Q: What is the target?

A: It is an ATP/GTP-binding protein from Actinomycetes, or possibly one domain of it. The site combines a stretch of strands with the loops around them.

Q: The binder is a 70-residue minibinder with two helices.

The target sequence is: MGGDGCYYKPTKRPAGRKQPKGRGGWYERVCTNSGNGWNTQFGGPQWIPGNPPKKIELSPQELAAIAVEQLAIPAPRVVMNPRAVTLVGVPVWWWVTAWAPVSKTASAGGVRVTATASPVRVVWSSSDGAQITCTGPGTPWRAGTDPTAASPDCGHTFTRSSATQPGRRFTVTATMVWQVRWRGAGHSGTVNDLSTSDSTRIRVLESQAINTS

The starting binder is: SNYSPKVRRIIAQLDELLTLAQLVKMLLAYYKKHMGSKANRRKYRQLQRLLREVQREIRRVKRELRRELQ

Which target residues make up the site?

A: The strands supply Val85, Thr86, Leu87, Arg203 and Leu205. The loops add Pro82, Arg83, Ala84, Val90, Trp141, Asp146, Pro147, Thr148, Arg169, Ser207, Ala209 and Ile210. All structures and binding effects here are computed rather than measured. Each step substitutes binder residues in the parent, meaning the best design so far, and is compared with it.

Q: The first step changes Glu53 to Tyr. Glu53, on the binder's second helix, rests against the target's Ile210. Is that a predicted gain, a loss, or neutral for binding?

A: Neutral, so the parent stays. The tyrosine finds no lasting contact, which suggests that the touch between Glu53 and Ile210 contributes little.

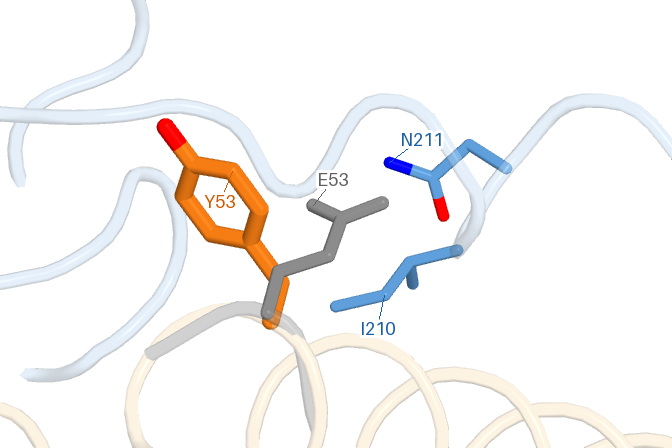
Glu53 to Tyr near the target's Ile210 and Asn211, with the old side chain gray, the new one orange and target residues blue. Here and below, any dashes link polar atoms that lie close in one sampled model; some don't hold up in repeat predictions, and the text doesn't count them.

Q: Next come Tyr30 to Leu and Val54 to Phe. Tyr30, on the first helix, lies against the target's Asp146 and Thr148, while Val54 has no steady contact. Is predicted binding better or worse?

A: Far worse, and the model cannot place the binder reliably. Leucine may suit that polar loop poorly, or phenylalanine may be too bulky, but the pair cannot be separated.

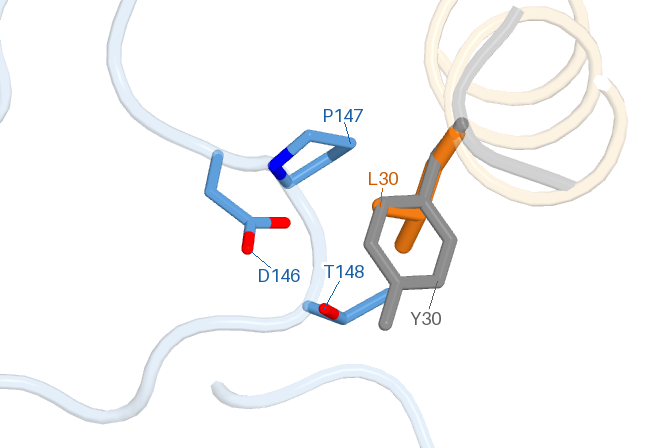
Tyr30 to Leu, laid onto the parent's pose, beside the target's Asp146, Pro147 and Thr148.

Q: Leu20, on the first helix, meets the target's Val85 and Leu87. Should a variant with Leu20 to Met be expected to bind worse than the parent?

A: Yes, worse. Methionine keeps both partners and also reaches Thr86 and Leu205, so touching more residues is no guarantee of improvement. Compact, branched leucine probably fits this hydrophobic strand surface better than a flexible chain does.

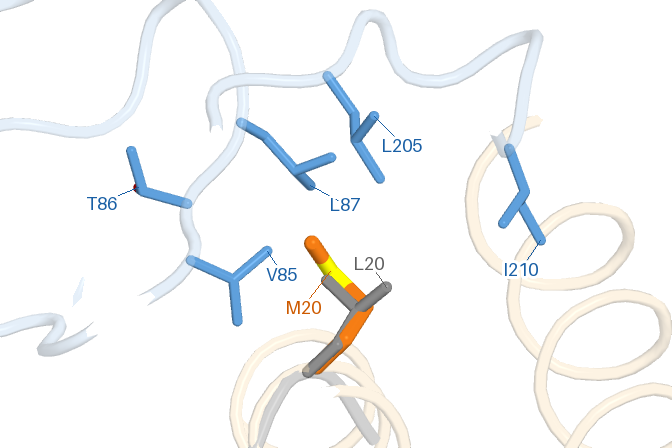
Leu20 to Met among the target's Val85, Thr86, Leu87 and Leu205.

Q: Leu27 sits against the target's Val90 and Pro147, and Tyr30 against Asp146 and Thr148. Do Leu27 to His and Tyr30 to Gln weaken predicted binding?

A: Yes, greatly, and no dependable pose emerges. A polar histidine between valine and proline plausibly spoils a hydrophobic contact, though losing the ring at position 30 could matter too.

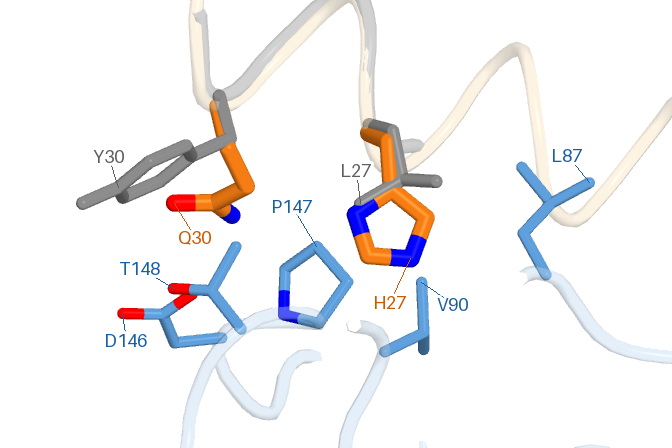
Leu27 to His and Tyr30 to Gln, laid onto the parent's pose, near the target's Val90, Asp146, Pro147 and Thr148.

Q: Val24 only grazes the target's Leu87, and Gln46 grazes Ser207 and Gln208. How would you label Val24 to Phe with Gln46 to Phe: gain, loss or neutral?

A: A large predicted loss, with the binder's placement uncertain. These light contacts may leave no room for an aromatic ring, at either position or both.

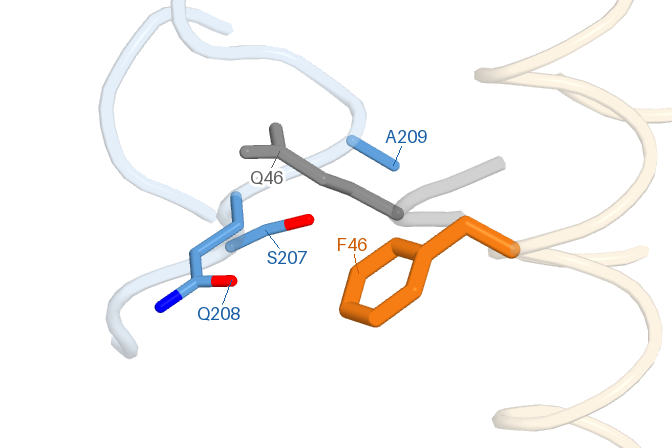
Gln46 to Phe by the target's Ser207, Gln208 and Ala209.

Q: Now take Leu23 to Met and Val54 to Leu. Leu23 contacts the target's Pro82 and Thr86, and Val54 has no regular partner. Better or worse than the parent?

A: Far worse in the prediction, again without a trustworthy pose. Both substitutions stay hydrophobic, so shape may be the problem. Both variants that enlarge Val54 fare badly, but each also alters an interface residue.

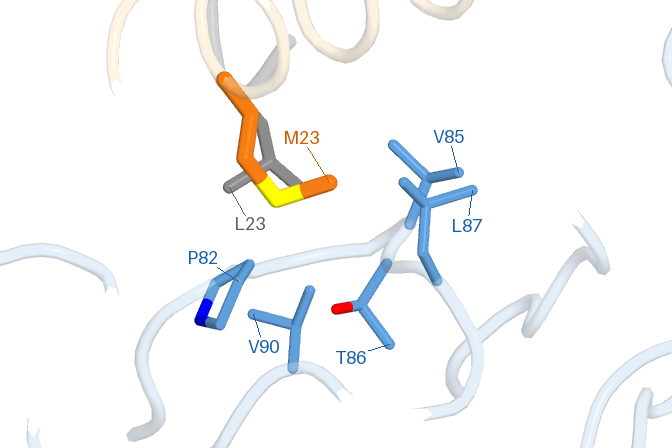
Leu23 to Met near the target's Pro82, Thr86, Leu87 and Val90.

Q: Lys25 makes no steady target contact, and Tyr30 still lies against the target's Asp146 and Thr148. In deciding what to keep, should we expect Lys25 to Arg with Tyr30 to His to bind worse?

A: No, it is predicted to bind better, and it becomes the parent. His30 forms a hydrogen bond to Asp146 and nestles against Pro147 and Thr148, while Arg25 stays off the target. A small ring that can donate a hydrogen bond seems well matched to this loop, although histidine's effect is not isolated.

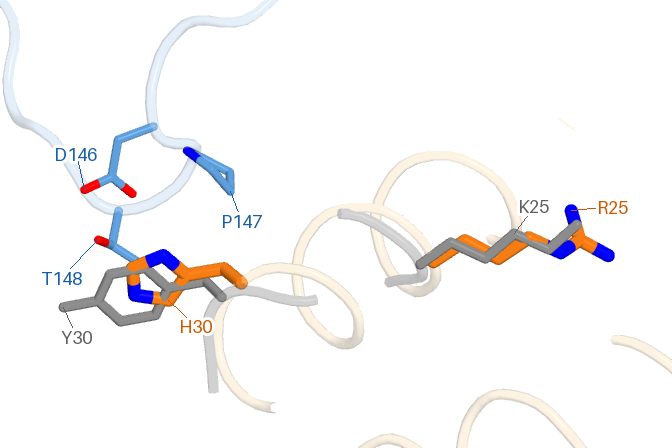
Tyr30 to His and Lys25 to Arg, with the target's Asp146, Pro147 and Thr148.

Q: In this parent, Thr19 on the first helix hydrogen-bonds to the target's Arg83 and touches Val85. Does Thr19 to Val make a weaker binder?

A: No, the prediction is a stronger one, and Val19 is carried forward. It leans on both Arg83 and Val85, while the binder's Glu16 loses its contact with Val85. Valine trades threonine's hydroxyl for a methyl, so nonpolar packing here is apparently worth more than the hydrogen bond.

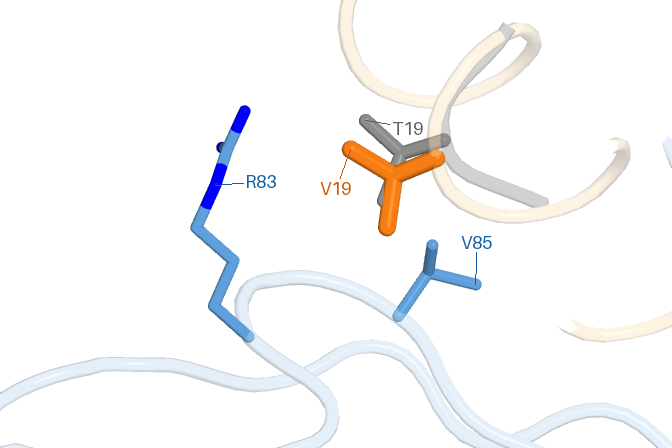
Thr19 to Val beside the target's Arg83 and Val85.

Q: Glu16, also on the first helix, forms salt bridges with the target's Arg169 and Arg203. Is Glu16 to Arg a gain, a loss or neutral?

A: A large computed loss. The substitution puts a positive charge close to both arginines, most likely turning attraction into repulsion.

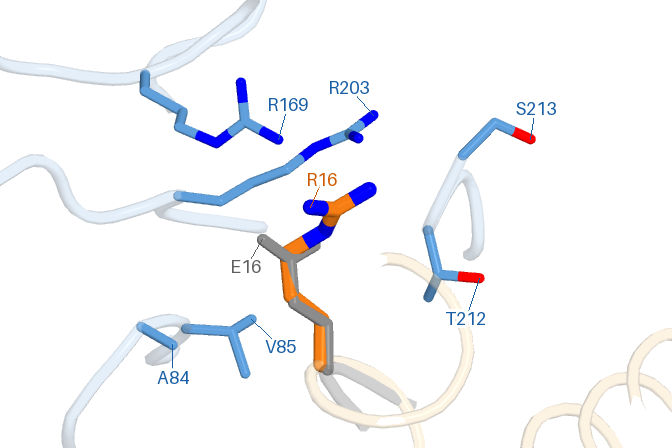
Glu16 to Arg near the target's Val85, Arg169 and Arg203.

Q: Consider Glu16 to Tyr with Leu20 to Ile. Glu16 holds those salt bridges, and Leu20 now touches the target's Val85, Leu87 and Leu205. Does binding come out better or worse?

A: It is predicted to be far worse, with no reliable docking. Tyrosine cannot supply the negative charge, and isoleucine branches closer to the backbone than leucine. Either could contribute.

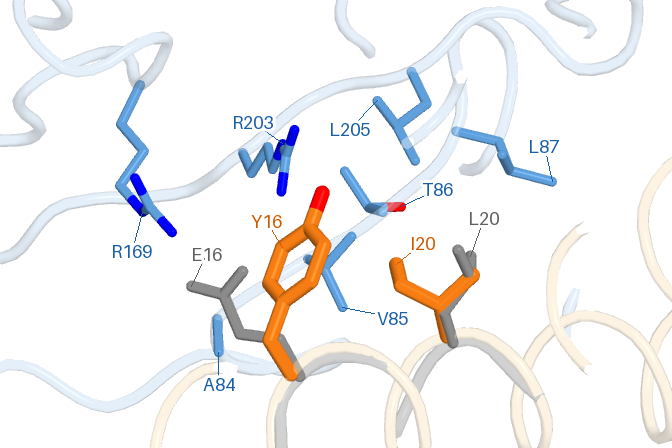
Glu16 to Tyr and Leu20 to Ile, laid onto the parent's pose, with the target's Val85, Leu87, Arg169, Arg203 and Leu205.

Q: What about Glu16 to Trp alone, again replacing the partner of the target's Arg169 and Arg203? Should it bind worse than the parent?

A: Yes, it is modelled as worse, though less severely than arginine. Tryptophan settles against Val85 and Arg203, but that packing apparently cannot repay the lost salt bridges.

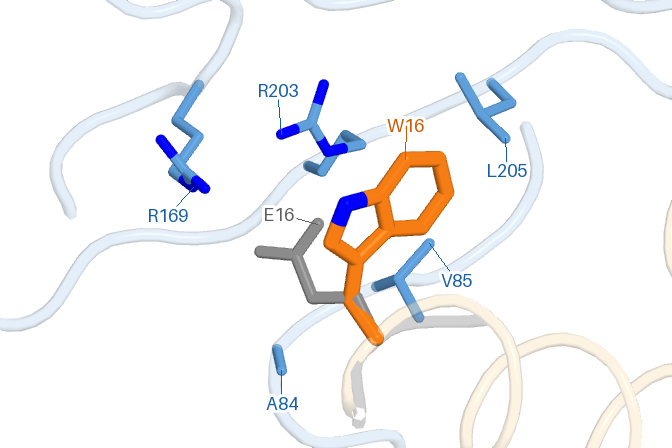
Glu16 to Trp near the target's Val85, Arg169 and Arg203.

Q: Leu20 covers the target's Val85, Leu87 and Leu205, and Leu50, on the second helix, meets Leu87 and Ser207. Do Leu20 to Phe and Leu50 to Gly weaken the binder?

A: Yes, predicted binding is weaker. Phe20 touches Pro82, Val85, Thr86 and Leu87, Gly50 only skims its old partners, and the binder shifts. Its Glu16 trades Arg169 for Arg83 and meets Ala84, Leu17 reaches Val85, and both Asp15 and Val19 lose Arg83. Added bulk in one place and a gap in another may together unseat the helices.

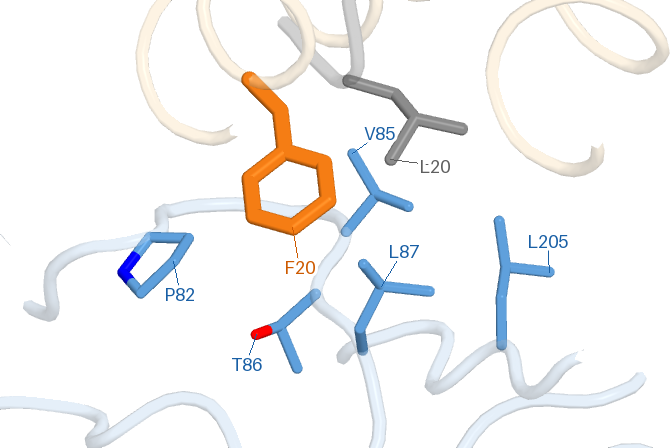
Leu20 to Phe among the target's Pro82, Val85, Thr86, Leu87 and Leu205.

Q: Asp15, on the first helix, has a salt bridge to the target's Arg83, and Gln46 brushes Ser207 and Gln208. Gain, loss or neutral for Asp15 to Ser with Gln46 to Gly?

A: A large predicted loss. Ser15 has no steady contact, Gly46 just reaches Ala209, and the pose moves. The binder's Val19 leaves Arg83 and its Leu27 leaves Val90, despite some new packing by Glu16 and Leu23. The missing salt bridge is a plausible cause, but glycine may also destabilize the second helix.

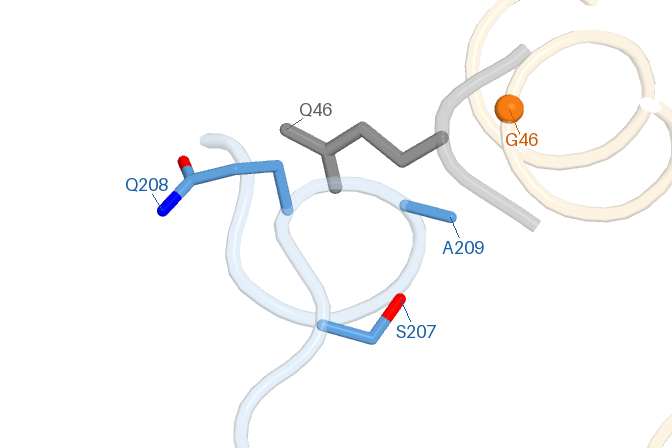
Gln46 to Gly by the target's Ser207, Gln208 and Ala209.

Q: Leu20 and Leu50 share the target's Leu87, with the former also on Val85 and Leu205 and the latter on Ser207. Do Leu20 to Gln and Leu50 to His leave binding better or worse?

A: Far worse, by prediction, and the model finds no convincing placement. Polar groups on this hydrophobic patch would probably give up water without gaining suitable partners.

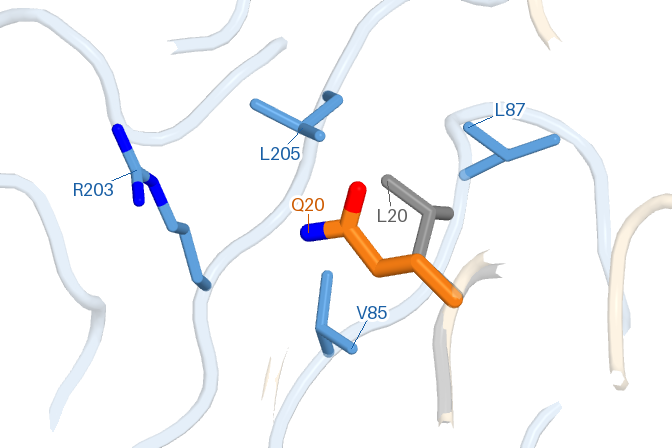
Leu20 to Gln, laid onto the parent's pose, near the target's Val85, Leu87, Arg203 and Leu205.

Q: Met26, on the first helix, touches the target's Trp141 and Pro147. Is Met26 to Gln expected to bind worse?

A: No, about the same, and the parent keeps methionine. Glutamine retains Pro147 but loses Trp141, suggesting that the tryptophan contact is dispensable and that this position tolerates polarity.

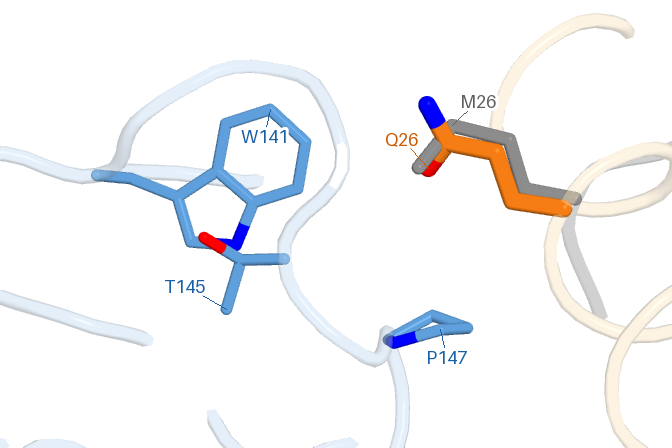
Met26 to Gln near the target's Trp141, Thr145 and Pro147.

Q: Neither Ile11, on the first helix, nor His34, in the loop between the helices, contacts the target steadily. Do Ile11 to Met and His34 to Arg make a weaker binder?

A: No, a stronger one in the prediction, and both enter the parent. Arg34 forms a salt bridge with the target's Asp146, while Met11 gains no steady contact. Arginine's reach and positive charge offer the likelier explanation, though a contribution from Met11 cannot be excluded.

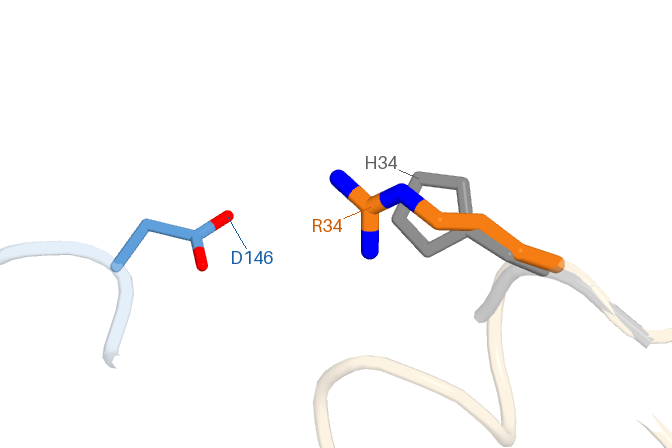
His34 to Arg with the target's Asp146.

Q: Val19 rests against the target's Arg83 and Val85. Would you label Val19 to Lys a gain, a loss or neutral?

A: A large predicted loss. Lysine makes only glancing contact with Arg83, Ala84 and Val85. The salt bridges from the binder's Asp15 and Arg34 disappear, as does its Leu50 contact with Ile210. A long, positive side chain beside Arg83 probably both repels it and packs poorly.

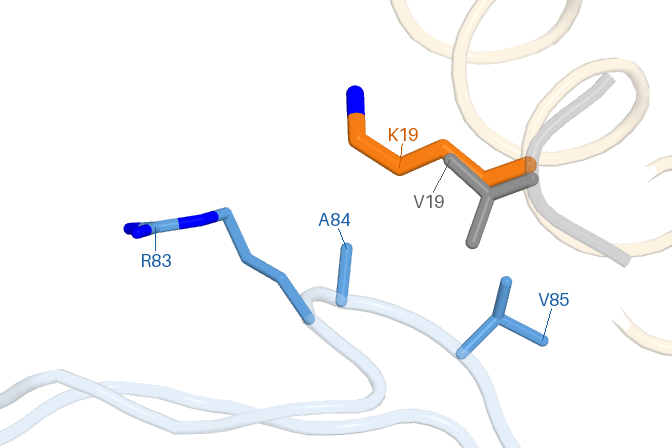
Val19 to Lys by the target's Arg83, Ala84 and Val85.

Q: Leu23 now meets the target's Pro82, Thr86 and Leu87, and Met26 meets Trp141 and Pro147. Are Leu23 to Val and Met26 to Leu better or worse for binding?

A: Worse, as computed. Val23 reaches only Pro82, Leu26 keeps both partners, and the binder's Arg34 loses its salt bridge to Asp146. Since position 26 tolerates glutamine, the shortened side chain at 23 is the likelier cause, though it is not tested alone.

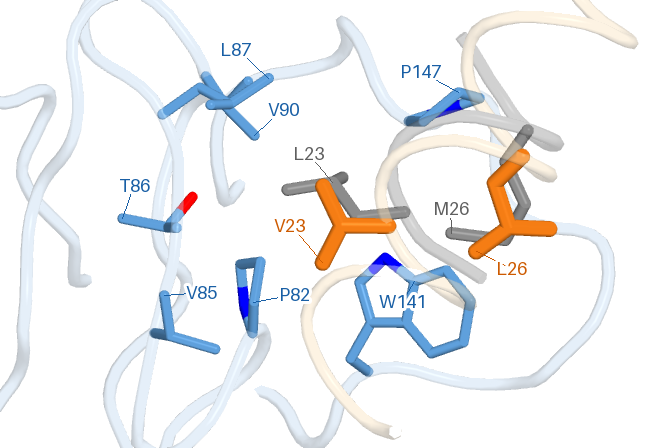
Leu23 to Val and Met26 to Leu near the target's Pro82, Thr86, Leu87, Trp141 and Pro147.

Q: Which design comes out best overall?

A: The one carrying Ile11 to Met, Thr19 to Val, Lys25 to Arg, Tyr30 to His and His34 to Arg. It is predicted to bind far better than the start, with a confidently modelled interface.

Its sequence is: SNYSPKVRRIMAQLDELLVLAQLVRMLLAHYKKRMGSKANRRKYRQLQRLLREVQREIRRVKRELRRELQ

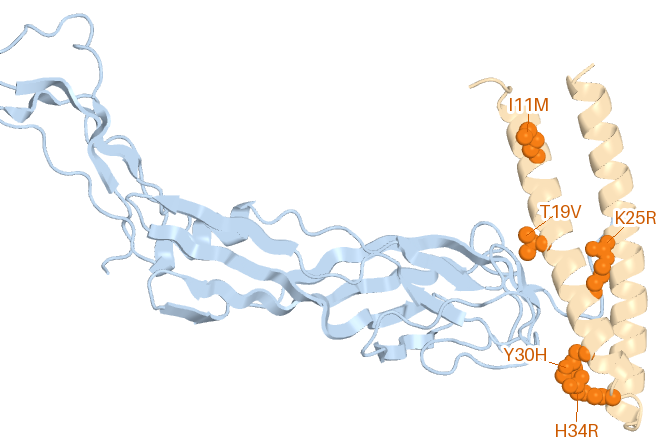
The final complex, with the target pale blue, the binder pale orange and side chains that differ from the start as orange spheres.

Q: What does this target want from a binder?

A: The predictions favor a closely fitted hydrophobic middle with complementary charges at either end. The binder's Leu20, Leu23, Leu27 and Leu50 cover the target's surface around Val85, Leu87 and Val90, and a small nonpolar Val19 sits against Arg83 and Val85. At one end, acidic Asp15 and Glu16 pair with the target's Arg83, Arg169 and Arg203. At the other, the binder's His30 and Arg34 offer Asp146 a hydrogen bond and a positive charge. On the second helix, Lys43 adds a hydrogen bond to the target's Ser207, and Val54 touches Ile210.

Binder positions 26 and 53 look more forgiving. The predictions argue against positive charge at 16 or 19, and against trading Glu16 for an aromatic ring. They also disfavor reshaping the central leucines or making them polar, although only Leu20 is tested on its own.